# A nanobody against PqqD, edit by edit

The surface this nanobody covers on PqqD, a pyrroloquinoline quinone biosynthesis protein from unclassified Theionarchaea, spans a strand and neighboring helices. Hydrophobic side chains lie among lysines and acidic residues. All structures here, and all judgments of whether binding rises, falls or holds, are computed rather than measured.

Target: MKAKLRKGVRIRPEAFGGVVQIKDGGAFQVDPIGFDIISQIKEGIEIDHIIKNMKEKYEDSPKVEEDIHKFTQKLVEEGVIEIEKE

Starting nanobody: QVQLVESGGGLVQAGGSLRLSCAVSGRTFDVNIIGWFRQAPGKEREFVAGIRWSGGSTYVADSAKGRFTISRDNAKNSVYLQMDSLKPEDTALYYCAADTSPFILDYDRIDGYDYWGQGTQVTVSS

Predicted complex (target, then binder):
Amino acid sequence: MKAKLRKGVRIRPEAFGGVVQIKDGGAFQVDPIGFDIISQIKEGIEIDHIIKNMKEKYEDSPKVEEDIHKFTQKLVEEGVIEIEKE
Amino acid sequence: QVQLVESGGGLVQAGGSLRLSCAVSGRTFDVNIIGWFRQAPGKEREFVAGIRWSGGSTYVADSAKGRFTISRDNAKNSVYLQMDSLKPEDTALYYCAADTSPFILDYDRIDGYDYWGQGTQVTVSS
Repeated sequence: MKAKLRKGVRIRPEAFGGVVQIKDGGAFQVDPIGFDIISQIKEGIEIDHIIKNMKEKYEDSPKVEEDIHKFTQKLVEEGVIEIEKE
Repeated sequence: QVQLVESGGGLVQAGGSLRLSCAVSGRTFDVNIIGWFRQAPGKEREFVAGIRWSGGSTYVADSAKGRFTISRDNAKNSVYLQMDSLKPEDTALYYCAADTSPFILDYDRIDGYDYWGQGTQVTVSS
């Protein structure tokens, strides 16, 4: 499954993690893990590969995978990313 | 699948104190932030205070800063709102809510909260 940032979305690193700015919308803050995930999406890395990368970097558990899926679904709902068709 | 039950509301004279409780149950490991919101008659629901479930960082709205304190008891899976120096303007239905969106840091964004309690009434008489 592959996602990409929607047009007009900008991300900015911050000491606490990062800020996500949505075209014609608001902005919200993410922690360093959230910013890492969004940055990988921006680089075009497939979500399954992002999950593998994050499990290696932080914790190899089903919760990491579950959290990443929840986060990406929230990013879709907020208009930050879109899921590409198969 | 997070359930929230508020308690501790009631009638109190201006200058008095109340402590609200929010019992959190269900998939509590999914909880990122617990927030307190309030809604007075004829007004929009507004943020009061929030606490991160992990680490315990807090944020209190300007209207409540210095008077209200948010805290939690991990052993009881409960969050408390201590309200001191109450004013008639604090009269409202108070809700607790849970944000289960991992990695997001916004306390006061109402759209970020996925689960809501039924509310507990606080009435402050002059």

Numbering runs sequentially along each chain, without an antibody scheme. The binder's CDR3 makes most of the contacts, with CDR1 alongside. Every edit is to the binder, and each mutant is built on and compared with the running best, initially the starting design.

## F103E

When it comes to F103E, predicted binding gets much worse. The CDR3 residue F103 rests against the target's D31, I33, G34, I37, D67 and F71, and shares a backbone hydrogen bond with D31. The mutant cannot be placed reliably, probably because glutamate brings charge into a largely hydrophobic pocket flanked by acids.

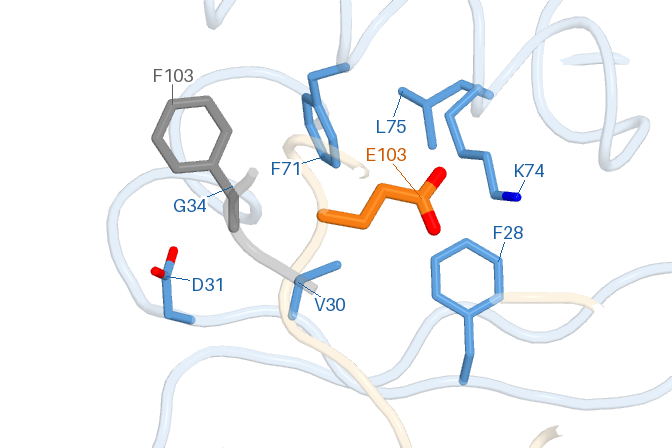
F103E overlaid on the earlier pose near target D31, G34 and F71, with the old side chain gray, the new orange and target residues blue. The close-ups each come from a single predicted structure, whose polar contacts are dashed; the text goes by what most predictions agree on, which may be fewer bonds.

## P102D and F103V

Binding-wise, the P102D/F103V mutant is predicted to be severely impaired. It gives up both the phenyl ring and the proline that lies against target D67 and K70. No dependable pose emerges, and either edit could be responsible.

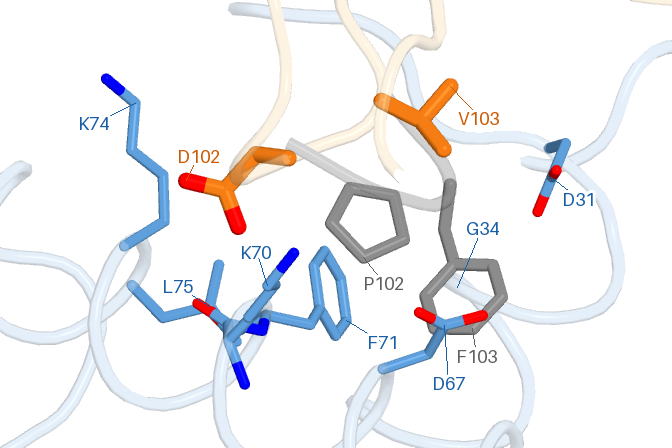
P102D and F103V on the earlier pose, near target D67, K70 and F71.

## I104R

I104R is worth a look because it sharply impairs modelled binding. Isoleucine contacts the target's F71, whereas the arginine mutant has no convincing placement. A long, charged side chain seems a poor partner for this aromatic surface.

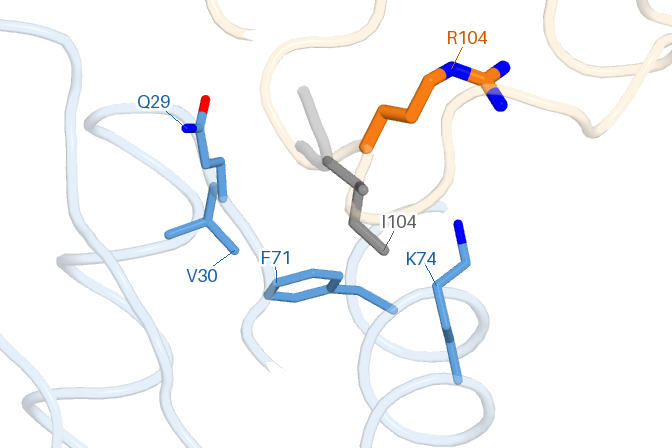
I104R with target Q29, V30, F71 and K74.

## F103I

Basically, F103I pushes predicted binding far downward. Isoleucine keeps the position hydrophobic, yet the pose becomes uncertain. The pocket between target I33, I37 and F71 apparently needs more than a greasy side chain.

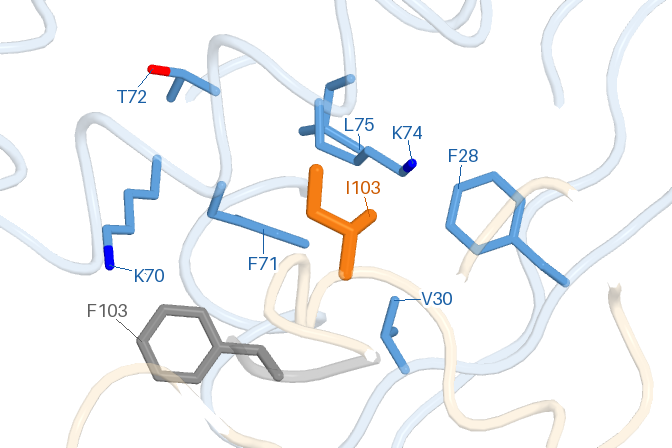
F103I on the earlier pose, near target V30, F71 and K74.

## F103L

With F103L, computed binding gets much worse. Leucine branches farther from the backbone than isoleucine, but it too leaves the complex unresolved. The size and flat face of phenylalanine probably matter beside target G34 and F71.

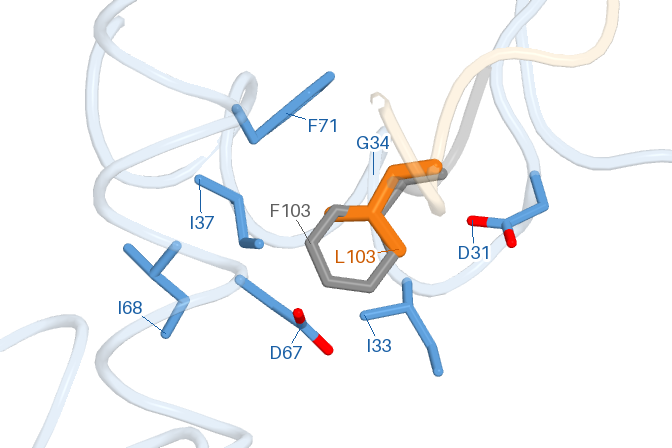
F103L among target I33, G34, I37 and F71.

## P102L

The P102L mutant is expected to bind far more weakly. Proline's contact with target D67 and K70 gives way to an unreliable pose. Its ring restricts the backbone and may hold CDR3 in shape, which leucine cannot do in the same way.

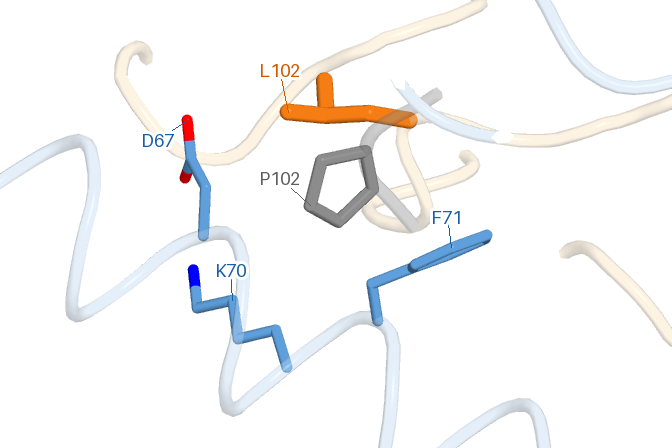
P102L on the earlier pose, beside target D67, K70 and F71.

## F103S and L105R

F103S with L105R deserves a look, since it greatly impairs predicted binding. Binder L105 lies against target F16, Q29, V30 and D31, with a backbone hydrogen bond to Q29. Making both hydrophobic positions polar leaves no credible pose, though their shares of the loss are unknown.

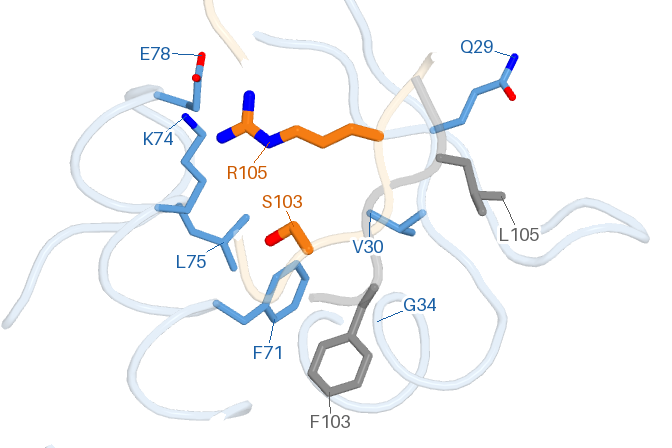
F103S and L105R on the earlier pose, near target Q29, V30, G34 and F71.

## P102W and L105M

Together, P102W and L105M drive modelled binding steeply down. Tryptophan puts bulk where proline meets target D67 and K70, while methionine offers a more flexible chain to target F16. The mutant cannot be positioned with confidence, and losing proline might alone account for that.

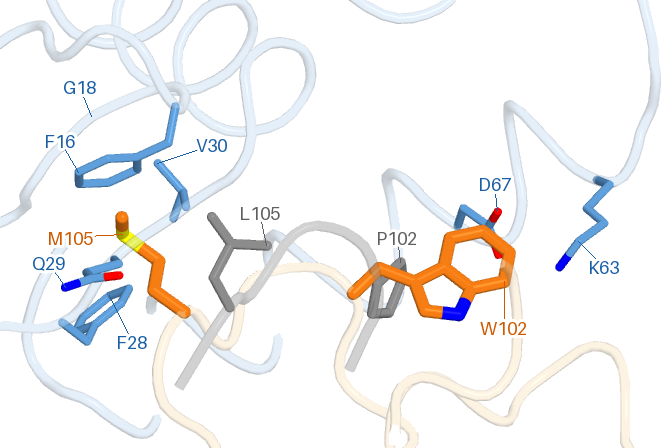
P102W and L105M on the earlier pose, near target F16, Q29 and D67.

## P102A and D106L

For P102A with D106L, predicted binding gets much worse. Binder D106 touches target F28 and hydrogen-bonds to the Q29 backbone. Leucine has no polar group for that bond, and alanine lacks proline's rigidity. Either may explain why no clear pose forms.

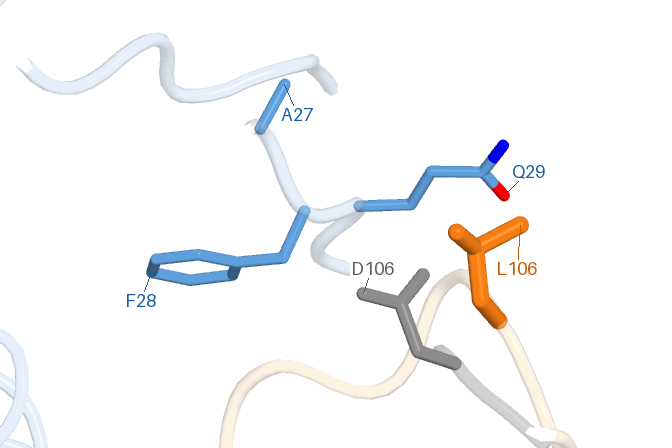
D106L on the earlier pose, beside target A27, F28 and Q29.

## P102D

Binding-wise, P102D alone is computed to be badly impaired, so it needs no accompanying F103V to do harm. The pose is again doubtful. Aspartate might pair with target K70, but it would also sit near D67 and probably loosen the loop.

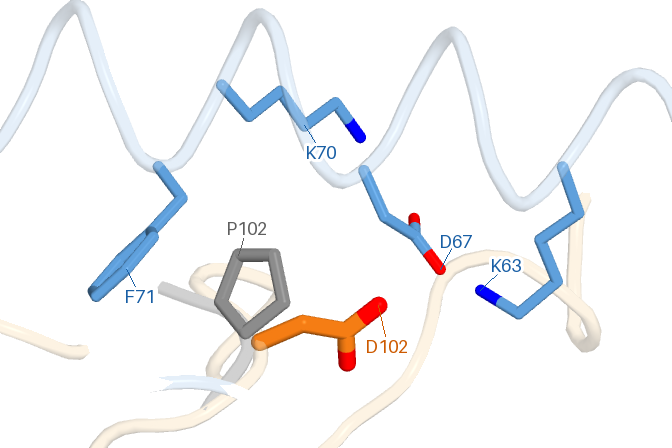
P102D with target K63, D67, K70 and F71.

## D106T

D106T is worth a look because it improves predicted binding. Threonine keeps the contact with target F28 and the hydrogen bond to the Q29 backbone. Elsewhere, binder R109 now leans on F28, and binder D30 gains a salt bridge with target K63. A neutral side chain with both hydroxyl and methyl groups plausibly suits this mix of backbone and aromatic ring. This mutant becomes the running best, and D106T carries forward.

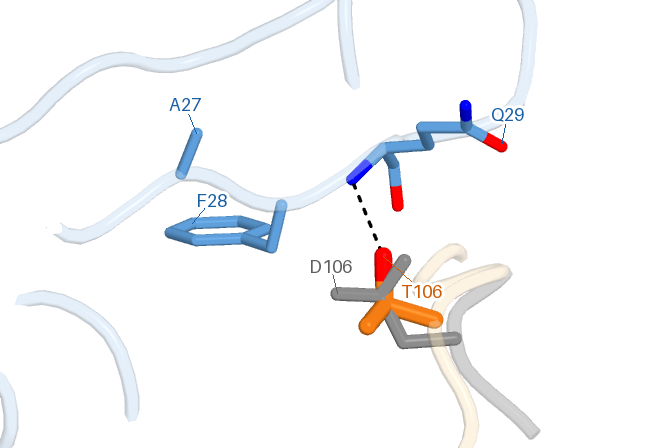
D106T beside target A27, F28 and Q29.

## G55S and L105F

Basically, G55S with L105F sends expected binding far downward. Position 55, in CDR2, has no lasting target contact either way. F105 keeps the backbone bond to target Q29 and touches F16, Q29 and V30, but loses D31. The ring may fit less well, although G55S could also act indirectly.

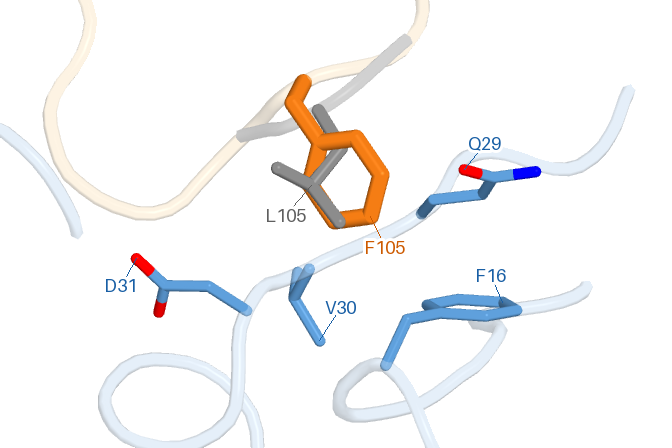
L105F with target F16, Q29, V30 and D31.

## P102E

When it comes to P102E, modelled binding drops sharply. Glutamate reaches farther than aspartate, yet yields no trustworthy pose against target D67 and K70. Since hydrophobic and acidic replacements both do poorly, proline's backbone geometry is the likelier requirement.

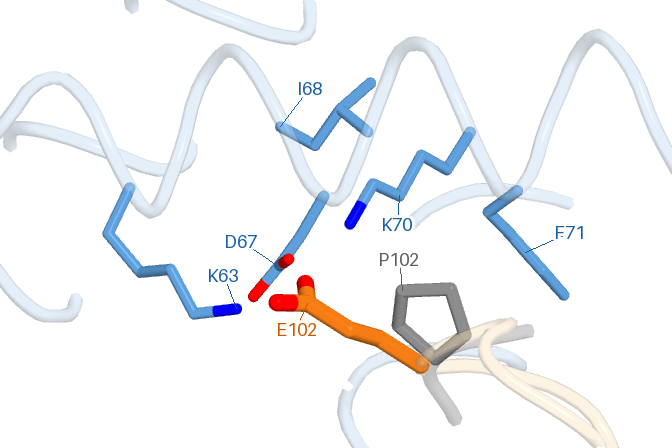
P102E on the earlier pose, near target K63, D67 and K70.

## R27L and F103I

The R27L/F103I mutant is predicted to be heavily impaired, and its placement is uncertain. In CDR1, R27 forms a salt bridge with target E66, which leucine cannot make, and sits near the like-charged K70. F103I is already damaging alone, so little can be learned about R27L.

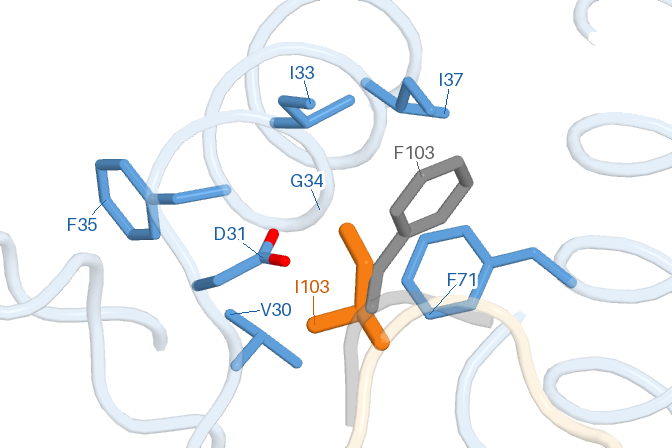
F103I on the earlier pose, near target I33, G34, I37 and F71.

## T106V and G112P

T106V with G112P merits a look, as it greatly weakens computed binding. Valine resembles threonine but lacks a hydroxyl to offer the target's Q29 backbone. Binder G112 only grazes target K74 and E78, yet proline there could distort CDR3. With no reliable pose, both explanations remain open.

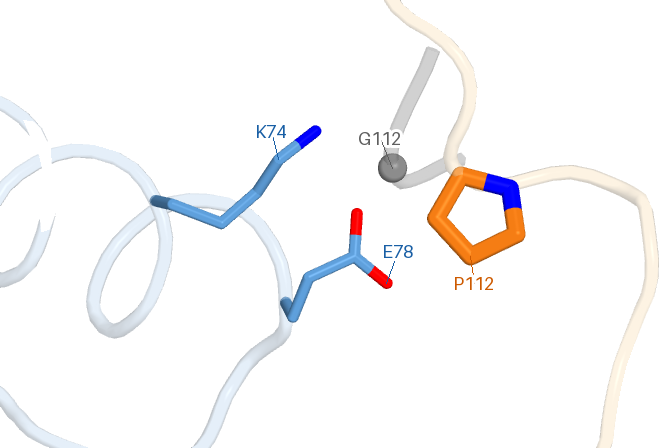
G112P beside target K74 and E78.

## S101R

S101R pushes predicted binding a long way down. Serine and arginine both touch target K74, but binder R109 loses its salt bridge with target E78. A bulky positive side chain next to a lysine may disturb the surrounding charge pairs.

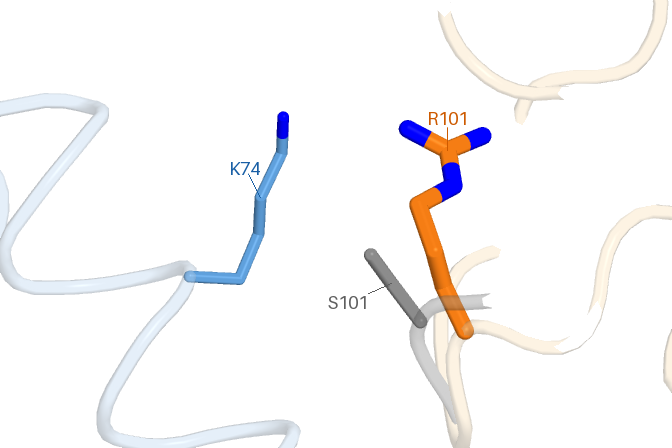
S101R beside target K74.

## R27H and L105Q

With R27H and L105Q, expected binding gets much worse. H27 makes no persistent contact, so the salt bridge with target E66 disappears. Q105 keeps the backbone bond to target Q29 and touches Q29, V30 and D31, but leaves F16. Either the lost charge pair or the lost hydrophobic contact could be costly.

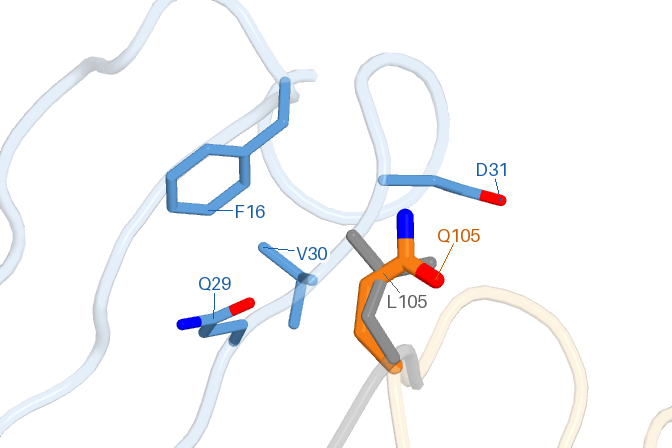
L105Q with target F16, Q29, V30 and D31.

## Y107F and D111N

Binding-wise, the Y107F/D111N mutant is predicted to be improved. Neither Y107 nor F107 has a stable target contact. Binder D111 hydrogen-bonds through its backbone to target K74, whereas N111 only brushes K74 and E78. These contacts do not explain the gain. Removing negative charge near E78 might help, but neither edit is tested alone. Both carry forward into the running best.

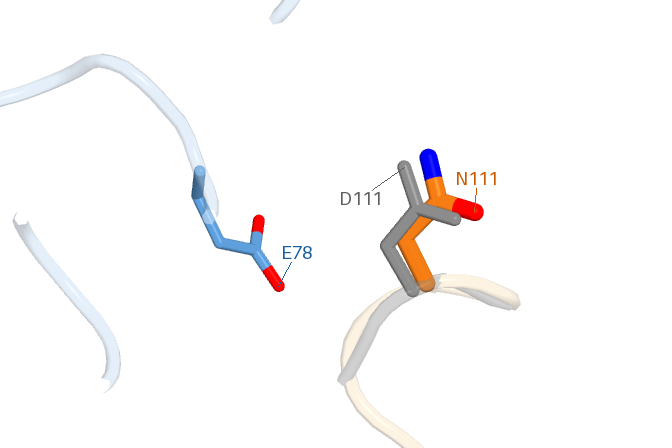
D111N beside target E78.

## The resulting design

The best design overall combines D106T, Y107F and D111N. Its interface is modelled with confidence, and its predicted binding is far better than the starting design's.

Final nanobody: QVQLVESGGGLVQAGGSLRLSCAVSGRTFDVNIIGWFRQAPGKEREFVAGIRWSGGSTYVADSAKGRFTISRDNAKNSVYLQMDSLKPEDTALYYCAADTSPFILTFDRINGYDYWGQGTQVTVSS

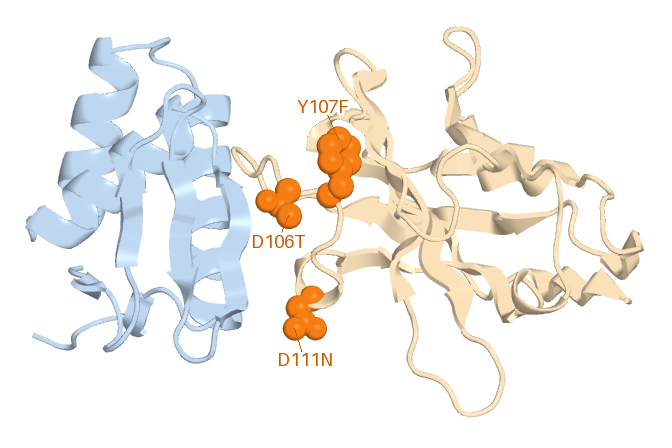
The final complex, with the target pale blue, the binder pale orange and side chains that differ from the start as orange spheres.

## What this target wants

The predictions favor an intact CDR3 core: proline at 102 against target D67 and K70, phenylalanine at 103 in the pocket lined by I33, G34, I37 and F71, and isoleucine at 104 against F28 and F71. Leucine at 105 covers target F16 and V30, though its replacements are tested only alongside other edits. Backbone hydrogen bonds from 103 and 105 fasten the loop to target D31 and Q29.

At 106, the predictions prefer threonine to aspartate, with the bond to the target's Q29 backbone preserved. They also favor F107 and N111 as a pair. Around the core, the favored design pairs binder R27 with target E66, D30 with K63, R109 with E78, and D114 with K74.

The computed results argue against replacing P102, putting an aliphatic or charged residue at 103, or introducing arginine at 101 or 104.